Designing a minibinder against a DUF7480 domain-containing protein

How can a small helical protein grip a surface of strands and loops where nonpolar side chains lie among acids and bases? Covering nonpolar surface is generally favorable, but a charge taken out of water needs a partner in return. That is the problem posed by our target, a DUF7480 domain-containing protein.

The target sequence, possibly a single domain: MKNKILLGVVFLLTGCPGPGDRMVGRVSTTAFLKDNRVCVVSPLEPQESITAIQINSDKSDSFHRVFDDKPVYVPKGECLPVFGFKFTTGERYYFAYEVQSAKSVSHLVTADFSYPKE

The starting minibinder: DVYYDFFQMFAEALEESLERLENEELSLEEAERVLARAERALARAYKYMMYFIQENGDDPENAERAREMMEQYEYYERRFEELRARVEAMAQ

Here is the predicted structure of the unmutated complex.
Amino acid sequence: MKNKILLGVVFLLTGCPGPGDRMVGRVSTTAFLKDNRVCVVSPLEPQESITAIQINSDKSDSFHRVFDDKPVYVPKGECLPVFGFKFTTGERYYFAYEVQSAKSVSHLVTADFSYPKE
Amino acid sequence: DVYYDFFQMFAEALEESLERLENEELSLEEAERVLARAERALARAYKYMMYFIQENGDDPENAERAREMMEQYEYYERRFEELRARVEAMAQ
């Protein structure tokens, strides 16, 4: 079992990156109904803005918009925009917002929401 | 996966911009604006590719998807550089 002619060097990924070297690419927030409107709670700092959005559902069409020419600022604790997207009762939705900042690498803000029945 | 979905969204935006540079009769000013838009889309596609690899790179089920993203990115980067050179030549 020596000197196999087919012994190639297998390039293996080492596994998860170490804690100090990892870039944070996403953070979670919550979504809920407020006055019959879907509210995705903004975690944004004052210098942060959103520059793109996706809304996806398991059952219906997705929605996306890029607006890097017109970034949107939303104070922490207020509702991120959903741009008039029409939700269907009983469906589950996945939100992703691209966040841009002059001070840090941009990242996503994500949320899940299950629209309640009646 | 959300990083894959954002990569595809910006790859589509990039394709649209590159097609305009290839197929439309643009003024220099218009070509420079479209090129700048393509450059931003290329940079954002790169970022989401890297986030995908960082999060999923140790999962063999995602190896095929990661390879596809890298090949697609390299293809777009080459097209972008060729078209940048054309726009720069227009400016001379």

The binder's first helix lies against the target's strands, around Val66, Ala96 and Leu108. Its second runs from target Asp68 and Asp69 to target Arg22 and Arg26. All structures and outcomes here are computational predictions, untested by experiment. Each step mutates the parent sequence, meaning the best design so far, and is compared with it; only improvements are carried forward.

1. What does Phe6→Leu/Arg40→Met do? It gives a much poorer predicted binder. In the parent, Phe6 on the first helix rests against target Gln54, Ala96, Glu98 and Leu108, while Arg40 on the second pairs with target Asp68 and Asp69. The variant cannot be placed reliably, and this step cannot separate the lost ring from the lost charge.

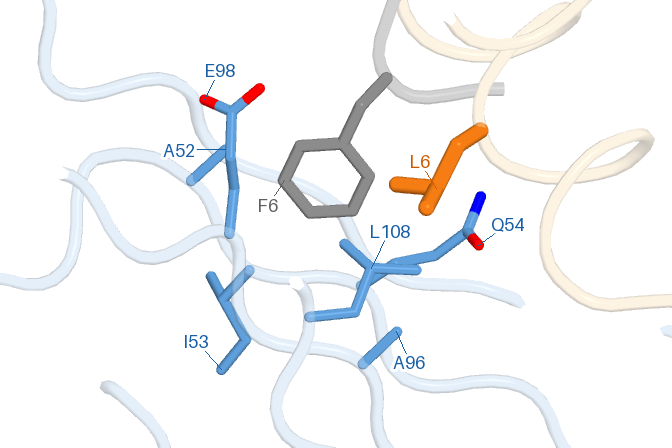
Phe6→Leu, with the old side chain gray, the new one orange, and target residues including Gln54, Ala96, Glu98 and Leu108 blue. Throughout, dashed lines are the polar contacts of just the one model drawn; the description keeps to bonds found in a majority of the models.

2. How about Tyr3→Ala/Arg40→Tyr? This is a far poorer predicted binder. Tyr3, on the first helix, hydrogen-bonds to the backbone of target Gly25 and Arg26 and touches target Leu108; alanine holds no lasting contact. Tyr40 trades arginine's salt bridges for a hydrogen bond to target Gln100, and the binder shifts. Either mutation could be responsible.

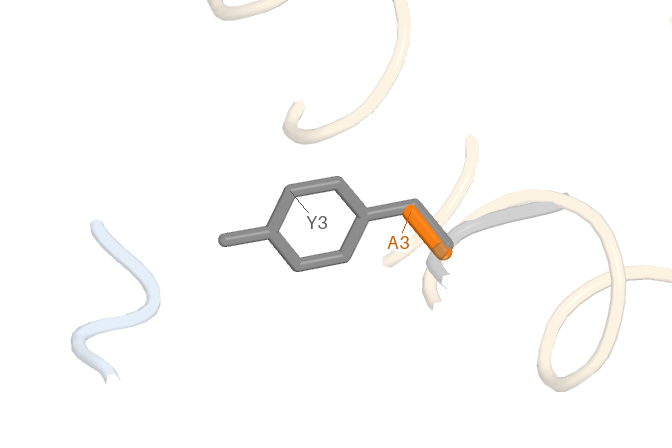
Tyr3→Ala, with the parent superimposed on the new pose and no target residue near enough to draw.

3. What follows from Asp5→Leu/Tyr48→Arg? A poorer predicted binder results. Leu5 keeps the backbone hydrogen bond to target Gln54. On the second helix, Arg48 replaces tyrosine's hydrogen bond to target Glu98 with a salt bridge and also reaches target Ser106, while binder Lys47 loses both partners. The adjacent positive side chains may be competing.

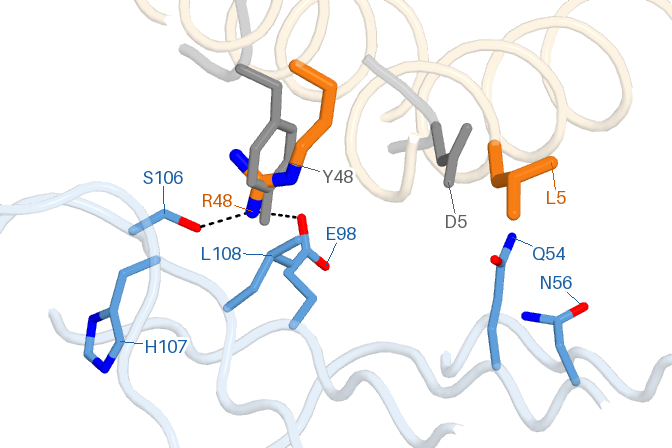
Asp5→Leu/Tyr48→Arg beside target Gln54, Glu98, Ser106 and Leu108.

4. How does Tyr3→Asp/Arg44→Tyr fare? It is a much poorer predicted binder, with no dependable placement. Besides the Tyr3 ring, it gives up a second-helix arginine that bridges target Asp68 and Glu98 and hydrogen-bonds to the backbone of target Thr51. Both losses plausibly matter.

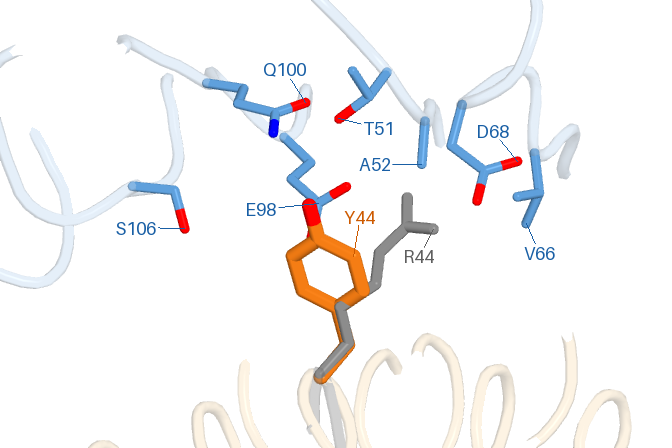
Arg44→Tyr, superimposed on the parent's pose, near target Thr51, Asp68 and Glu98.

5. What happens with Phe6→His/Tyr51→Gln? We get a poorer predicted binder. His6 still touches target Ala96 and Leu108 but leaves target Gln54 and Glu98. Tyr51, on the second helix, lies against target Met23 and Gly25 and bonds to the backbone of target Ser106; glutamine engages target Val24 instead. The binder moves, perhaps because both replacements are smaller and more polar.

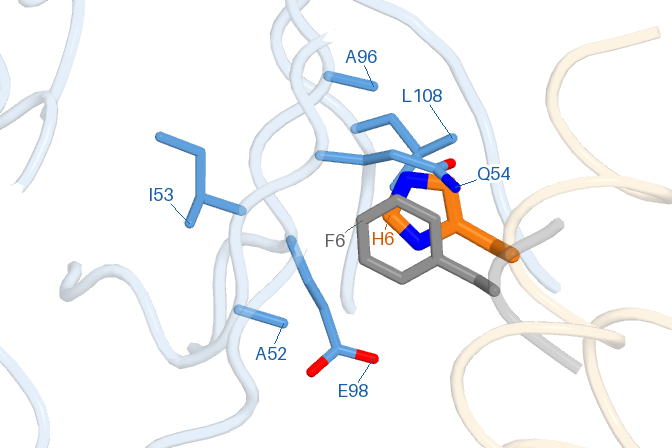
Phe6→His among target Gln54, Ala96, Glu98 and Leu108.

6. What does Tyr3→Ser do alone? It makes a far poorer predicted binder. Serine only grazes target Arg26, the binder shifts, and binder Val2 comes off target Leu108. A hydroxyl by itself seems insufficient: tyrosine's ring probably supplies both the packing surface and the reach to the target's backbone.

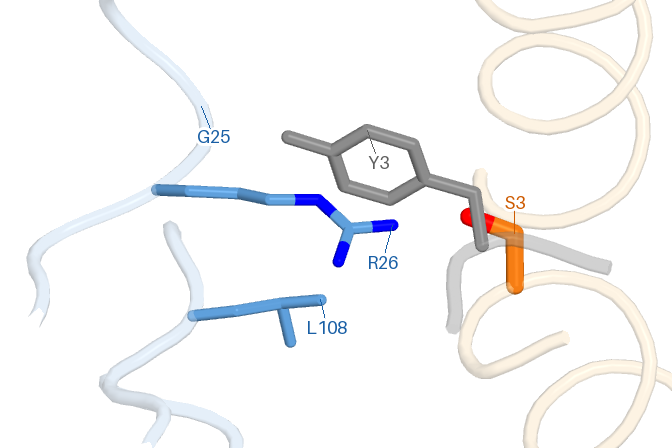
Tyr3→Ser beside target Gly25, Arg26 and Leu108.

7. Does the charge reversal Glu71→Arg matter? The variant is about as good a predicted binder as the parent sequence, which stays in place. Position 71 is on the third helix, and neither side chain holds a contact with the target, which probably explains the indifference.

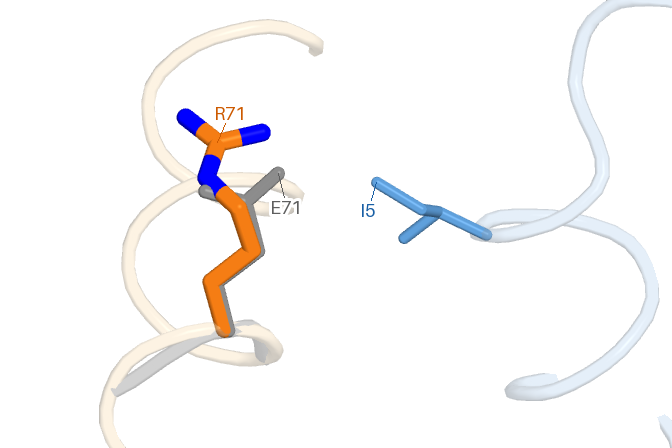
Glu71→Arg near target Ile5, with the parent superimposed on the new pose.

8. What about Arg44→Ser? It is a poorer predicted binder. Serine only brushes target Glu98, so the salt bridges and the hydrogen bond to target Thr51 disappear. A long, positive side chain appears well suited to spanning this acidic patch.

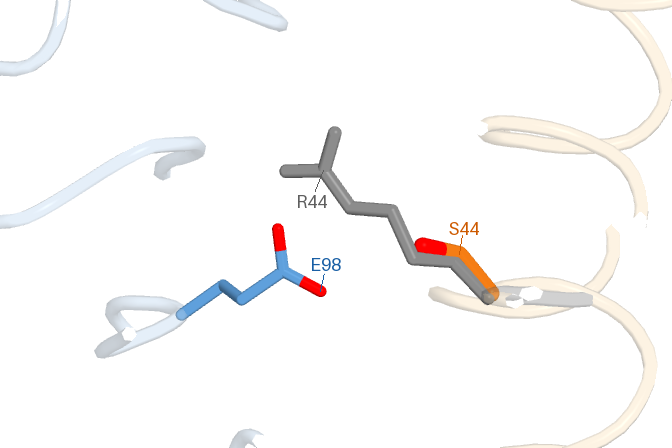
Arg44→Ser near target Glu98, with the parent superimposed on the new pose.

9. And Arg44→Tyr by itself? The result is a much poorer predicted binder that cannot be docked with confidence. Tyrosine removes the same charge as serine yet costs more, suggesting that its rigid bulk also fits badly. This mutation alone could account for step 4.

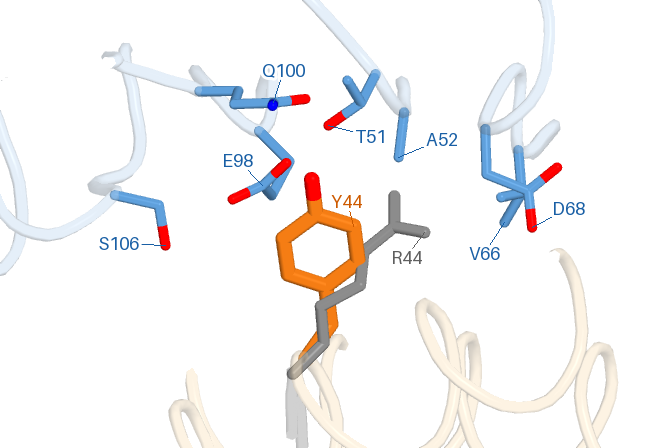
Arg44→Tyr among target Thr51, Val66, Asp68 and Glu98.

10. How does Phe6→Leu behave when Arg40 is left alone? It yields a far poorer predicted binder. Leucine keeps target Gln54 and Leu108 but misses target Ala96 and Glu98, and binder Tyr3 lets go of target Gly25. Since the histidine variant suffers less, even with a second mutation, a flat ring may matter more here than hydrophobicity alone.

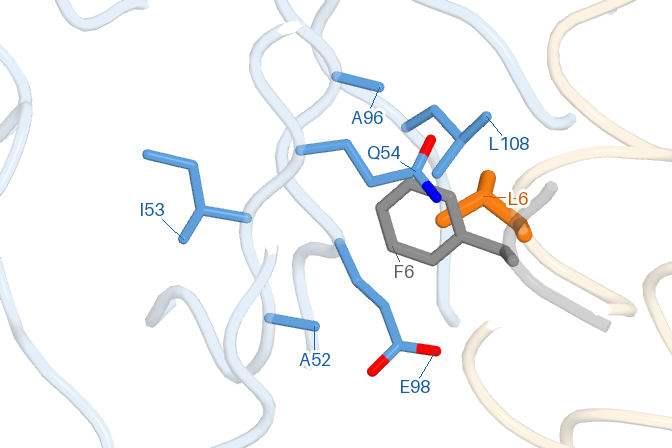
Phe6→Leu among target Gln54, Ala96, Glu98 and Leu108.

11. Where does Lys47→Asn/Tyr73→Phe lead? To a better predicted binder, which becomes the parent sequence. Lys47 pairs with target Glu98 and hydrogen-bonds to target Ser106; the shorter, neutral asparagine bonds to that serine's backbone. The salt bridge may be dispensable because binder Arg44 also serves that acid. Position 73, on the third helix, has no persistent target contact either way, but neither mutation is isolated, so the credit remains open.

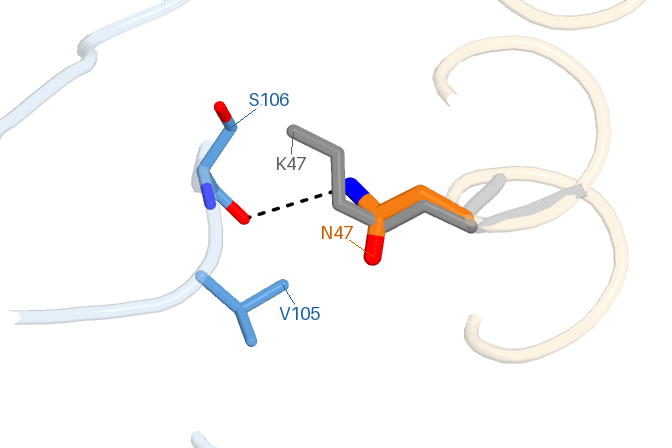
Lys47→Asn beside target Val105 and Ser106, with the parent superimposed on the new pose.

12. What comes of Tyr3→Gln/Gln54→Met? A much poorer predicted binder. Gln3 hydrogen-bonds to target Arg26 but lacks tyrosine's packing. The binder's own Gln54, on the second helix, holds target Arg22 and the backbone of target Met23, whereas methionine finds no stable partner. The binder shifts, possibly loosened at both places.

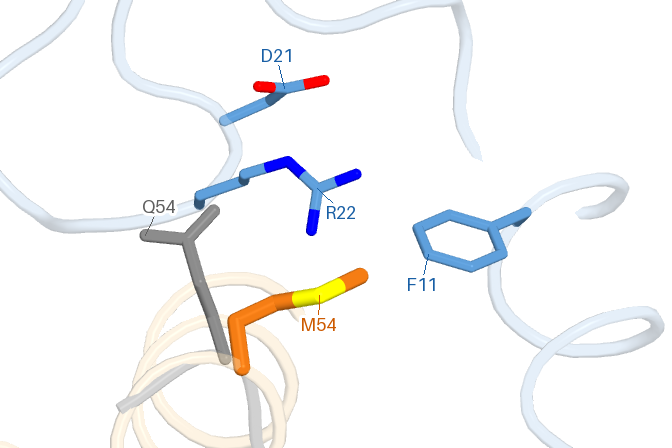
Binder Gln54→Met near target Phe11, Asp21 and Arg22, with the parent superimposed on the new pose.

13. Does the charge reversal Glu55→Lys matter? It produces a far poorer predicted binder. Glu55, on the second helix, forms a salt bridge with target Arg26; lysine sets a positive charge beside it instead. Binder Tyr3 also loses its hold on that arginine, so repulsion seems to disturb the neighboring contacts too.

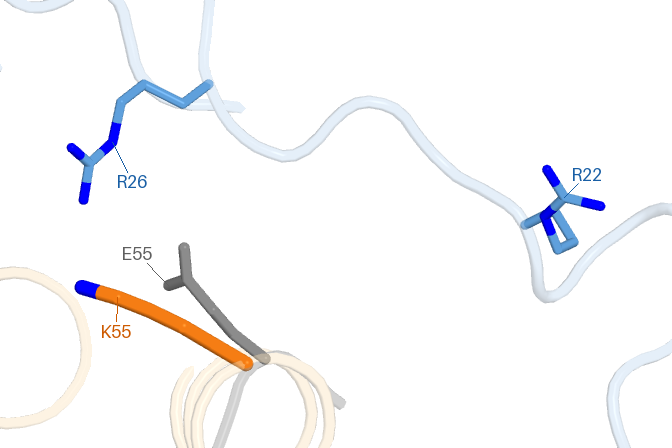
Glu55→Lys beside target Arg22 and Arg26.

14. What does Asp5→Phe/Met9→Phe do on the first helix? The variant is a poorer predicted binder. Phe5 leans on target Gln54 in place of a backbone hydrogen bond. Phe9 retains methionine's contacts with target Gln54 and His64 but loses target Val66. Flexible methionine may follow this surface better, though either mutation could carry the cost.

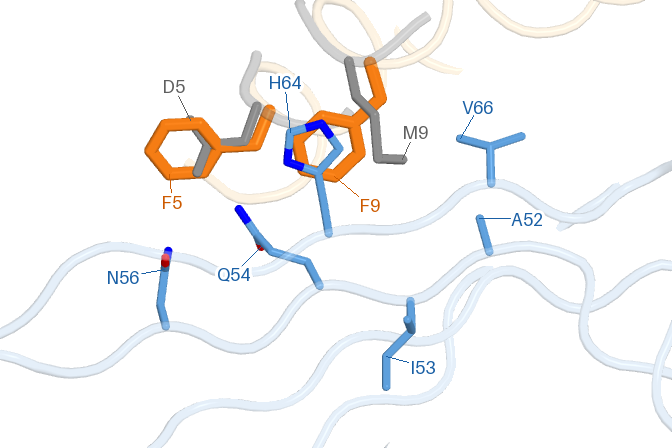
Asp5→Phe/Met9→Phe near target Gln54, His64 and Val66.

15. How does Tyr48→Met fare? It is a better predicted binder and becomes the parent sequence. Methionine stays against target Leu108 while giving up tyrosine's contacts with target Glu98. Binder Phe6 and Phe10 now reach target Ala52, although binder Met9 leaves target Gln54. Perhaps a flexible, uncharged side chain lets the first helix settle more favorably.

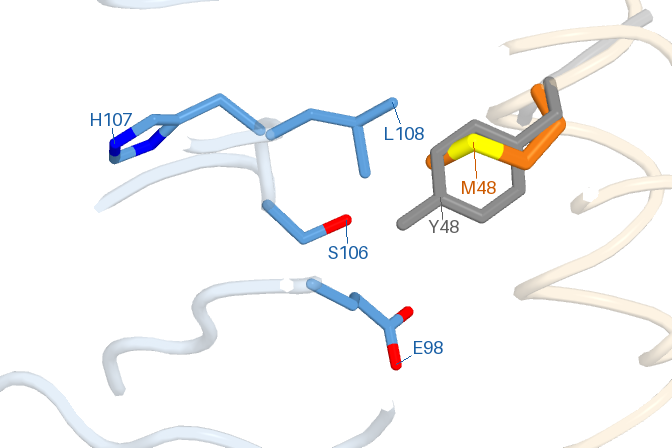
Tyr48→Met beside target Glu98, Ser106, His107 and Leu108.

16. What happens with Glu12→Gln/Glu39→Ile? We obtain a poorer predicted binder. Glu12, on the first helix, only skims target His64; Gln12 has no lasting target contact, nor does either residue at position 39 on the second helix. Binder Phe6 exchanges target Glu98 for Ile53, but these small differences do not clearly explain the result.

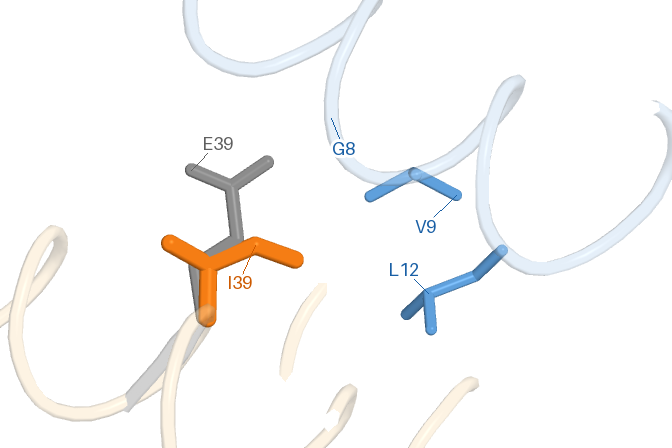
Glu39→Ile near target Gly8, Val9 and Leu12, with the parent superimposed on the new pose.

17. What about Arg44→Gly? It gives a poorer predicted binder. In this parent, arginine bonds to the backbone of target Thr51 and Phe67 and pairs with target Glu98. Glycine hardly reaches that acid, and the binder shifts. As with serine, the lost polar contacts are the likely cause, and glycine may also weaken the helix.

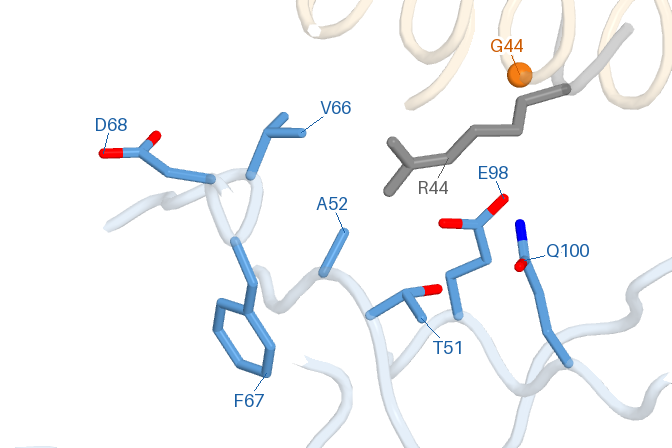
Arg44→Gly among target Thr51, Phe67, Asp68 and Glu98.

The best design overall comes from step 15 and carries Lys47→Asn/Tyr48→Met/Tyr73→Phe. It is a far better predicted binder than the starting design.

Its sequence: DVYYDFFQMFAEALEESLERLENEELSLEEAERVLARAERALARAYNMMMYFIQENGDDPENAERAREMMEQFEYYERRFEELRARVEAMAQ

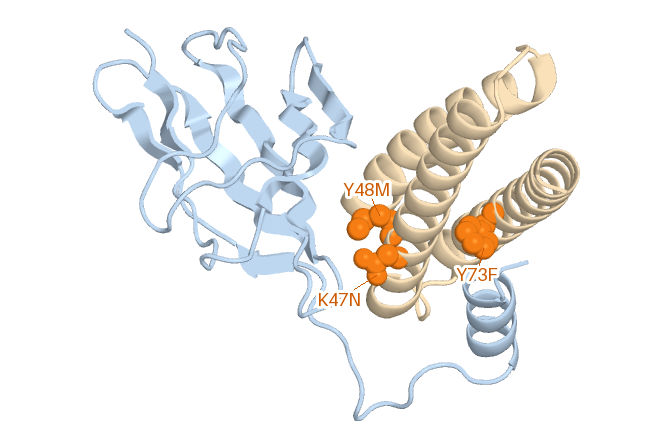
The final complex, with the target pale blue, the binder pale orange, and side chains that differ from the start as orange spheres.

So what does this target want? On the binder's first helix, the predictions favor aromatic rings: Tyr3 to reach the backbone of target Gly25 and Arg26, and Phe6 to cover the strands around target Ala96 and Leu108. Binder Val2, Met9 and Phe10 extend that nonpolar face, though their individual contributions are untested.

On the second helix, they favor complementary charges, with Arg44 facing target Glu98 and Glu55 facing target Arg26; the best design also keeps Arg37 and Arg40 beside target Asp68. They prefer Met48 against target Leu108 and, on evidence from paired mutations only, Asn47 at target Ser106, with binder Tyr51 and Gln54 along the loop around target Met23.

They disfavor removing the ring at position 3 or 6, replacing Arg44 with either a tiny or an aromatic residue, and putting a positive charge at position 55. Nor do they reward every polar contact: both improvements give up an interaction with target Glu98 while leaving binder Arg44 to pair with it.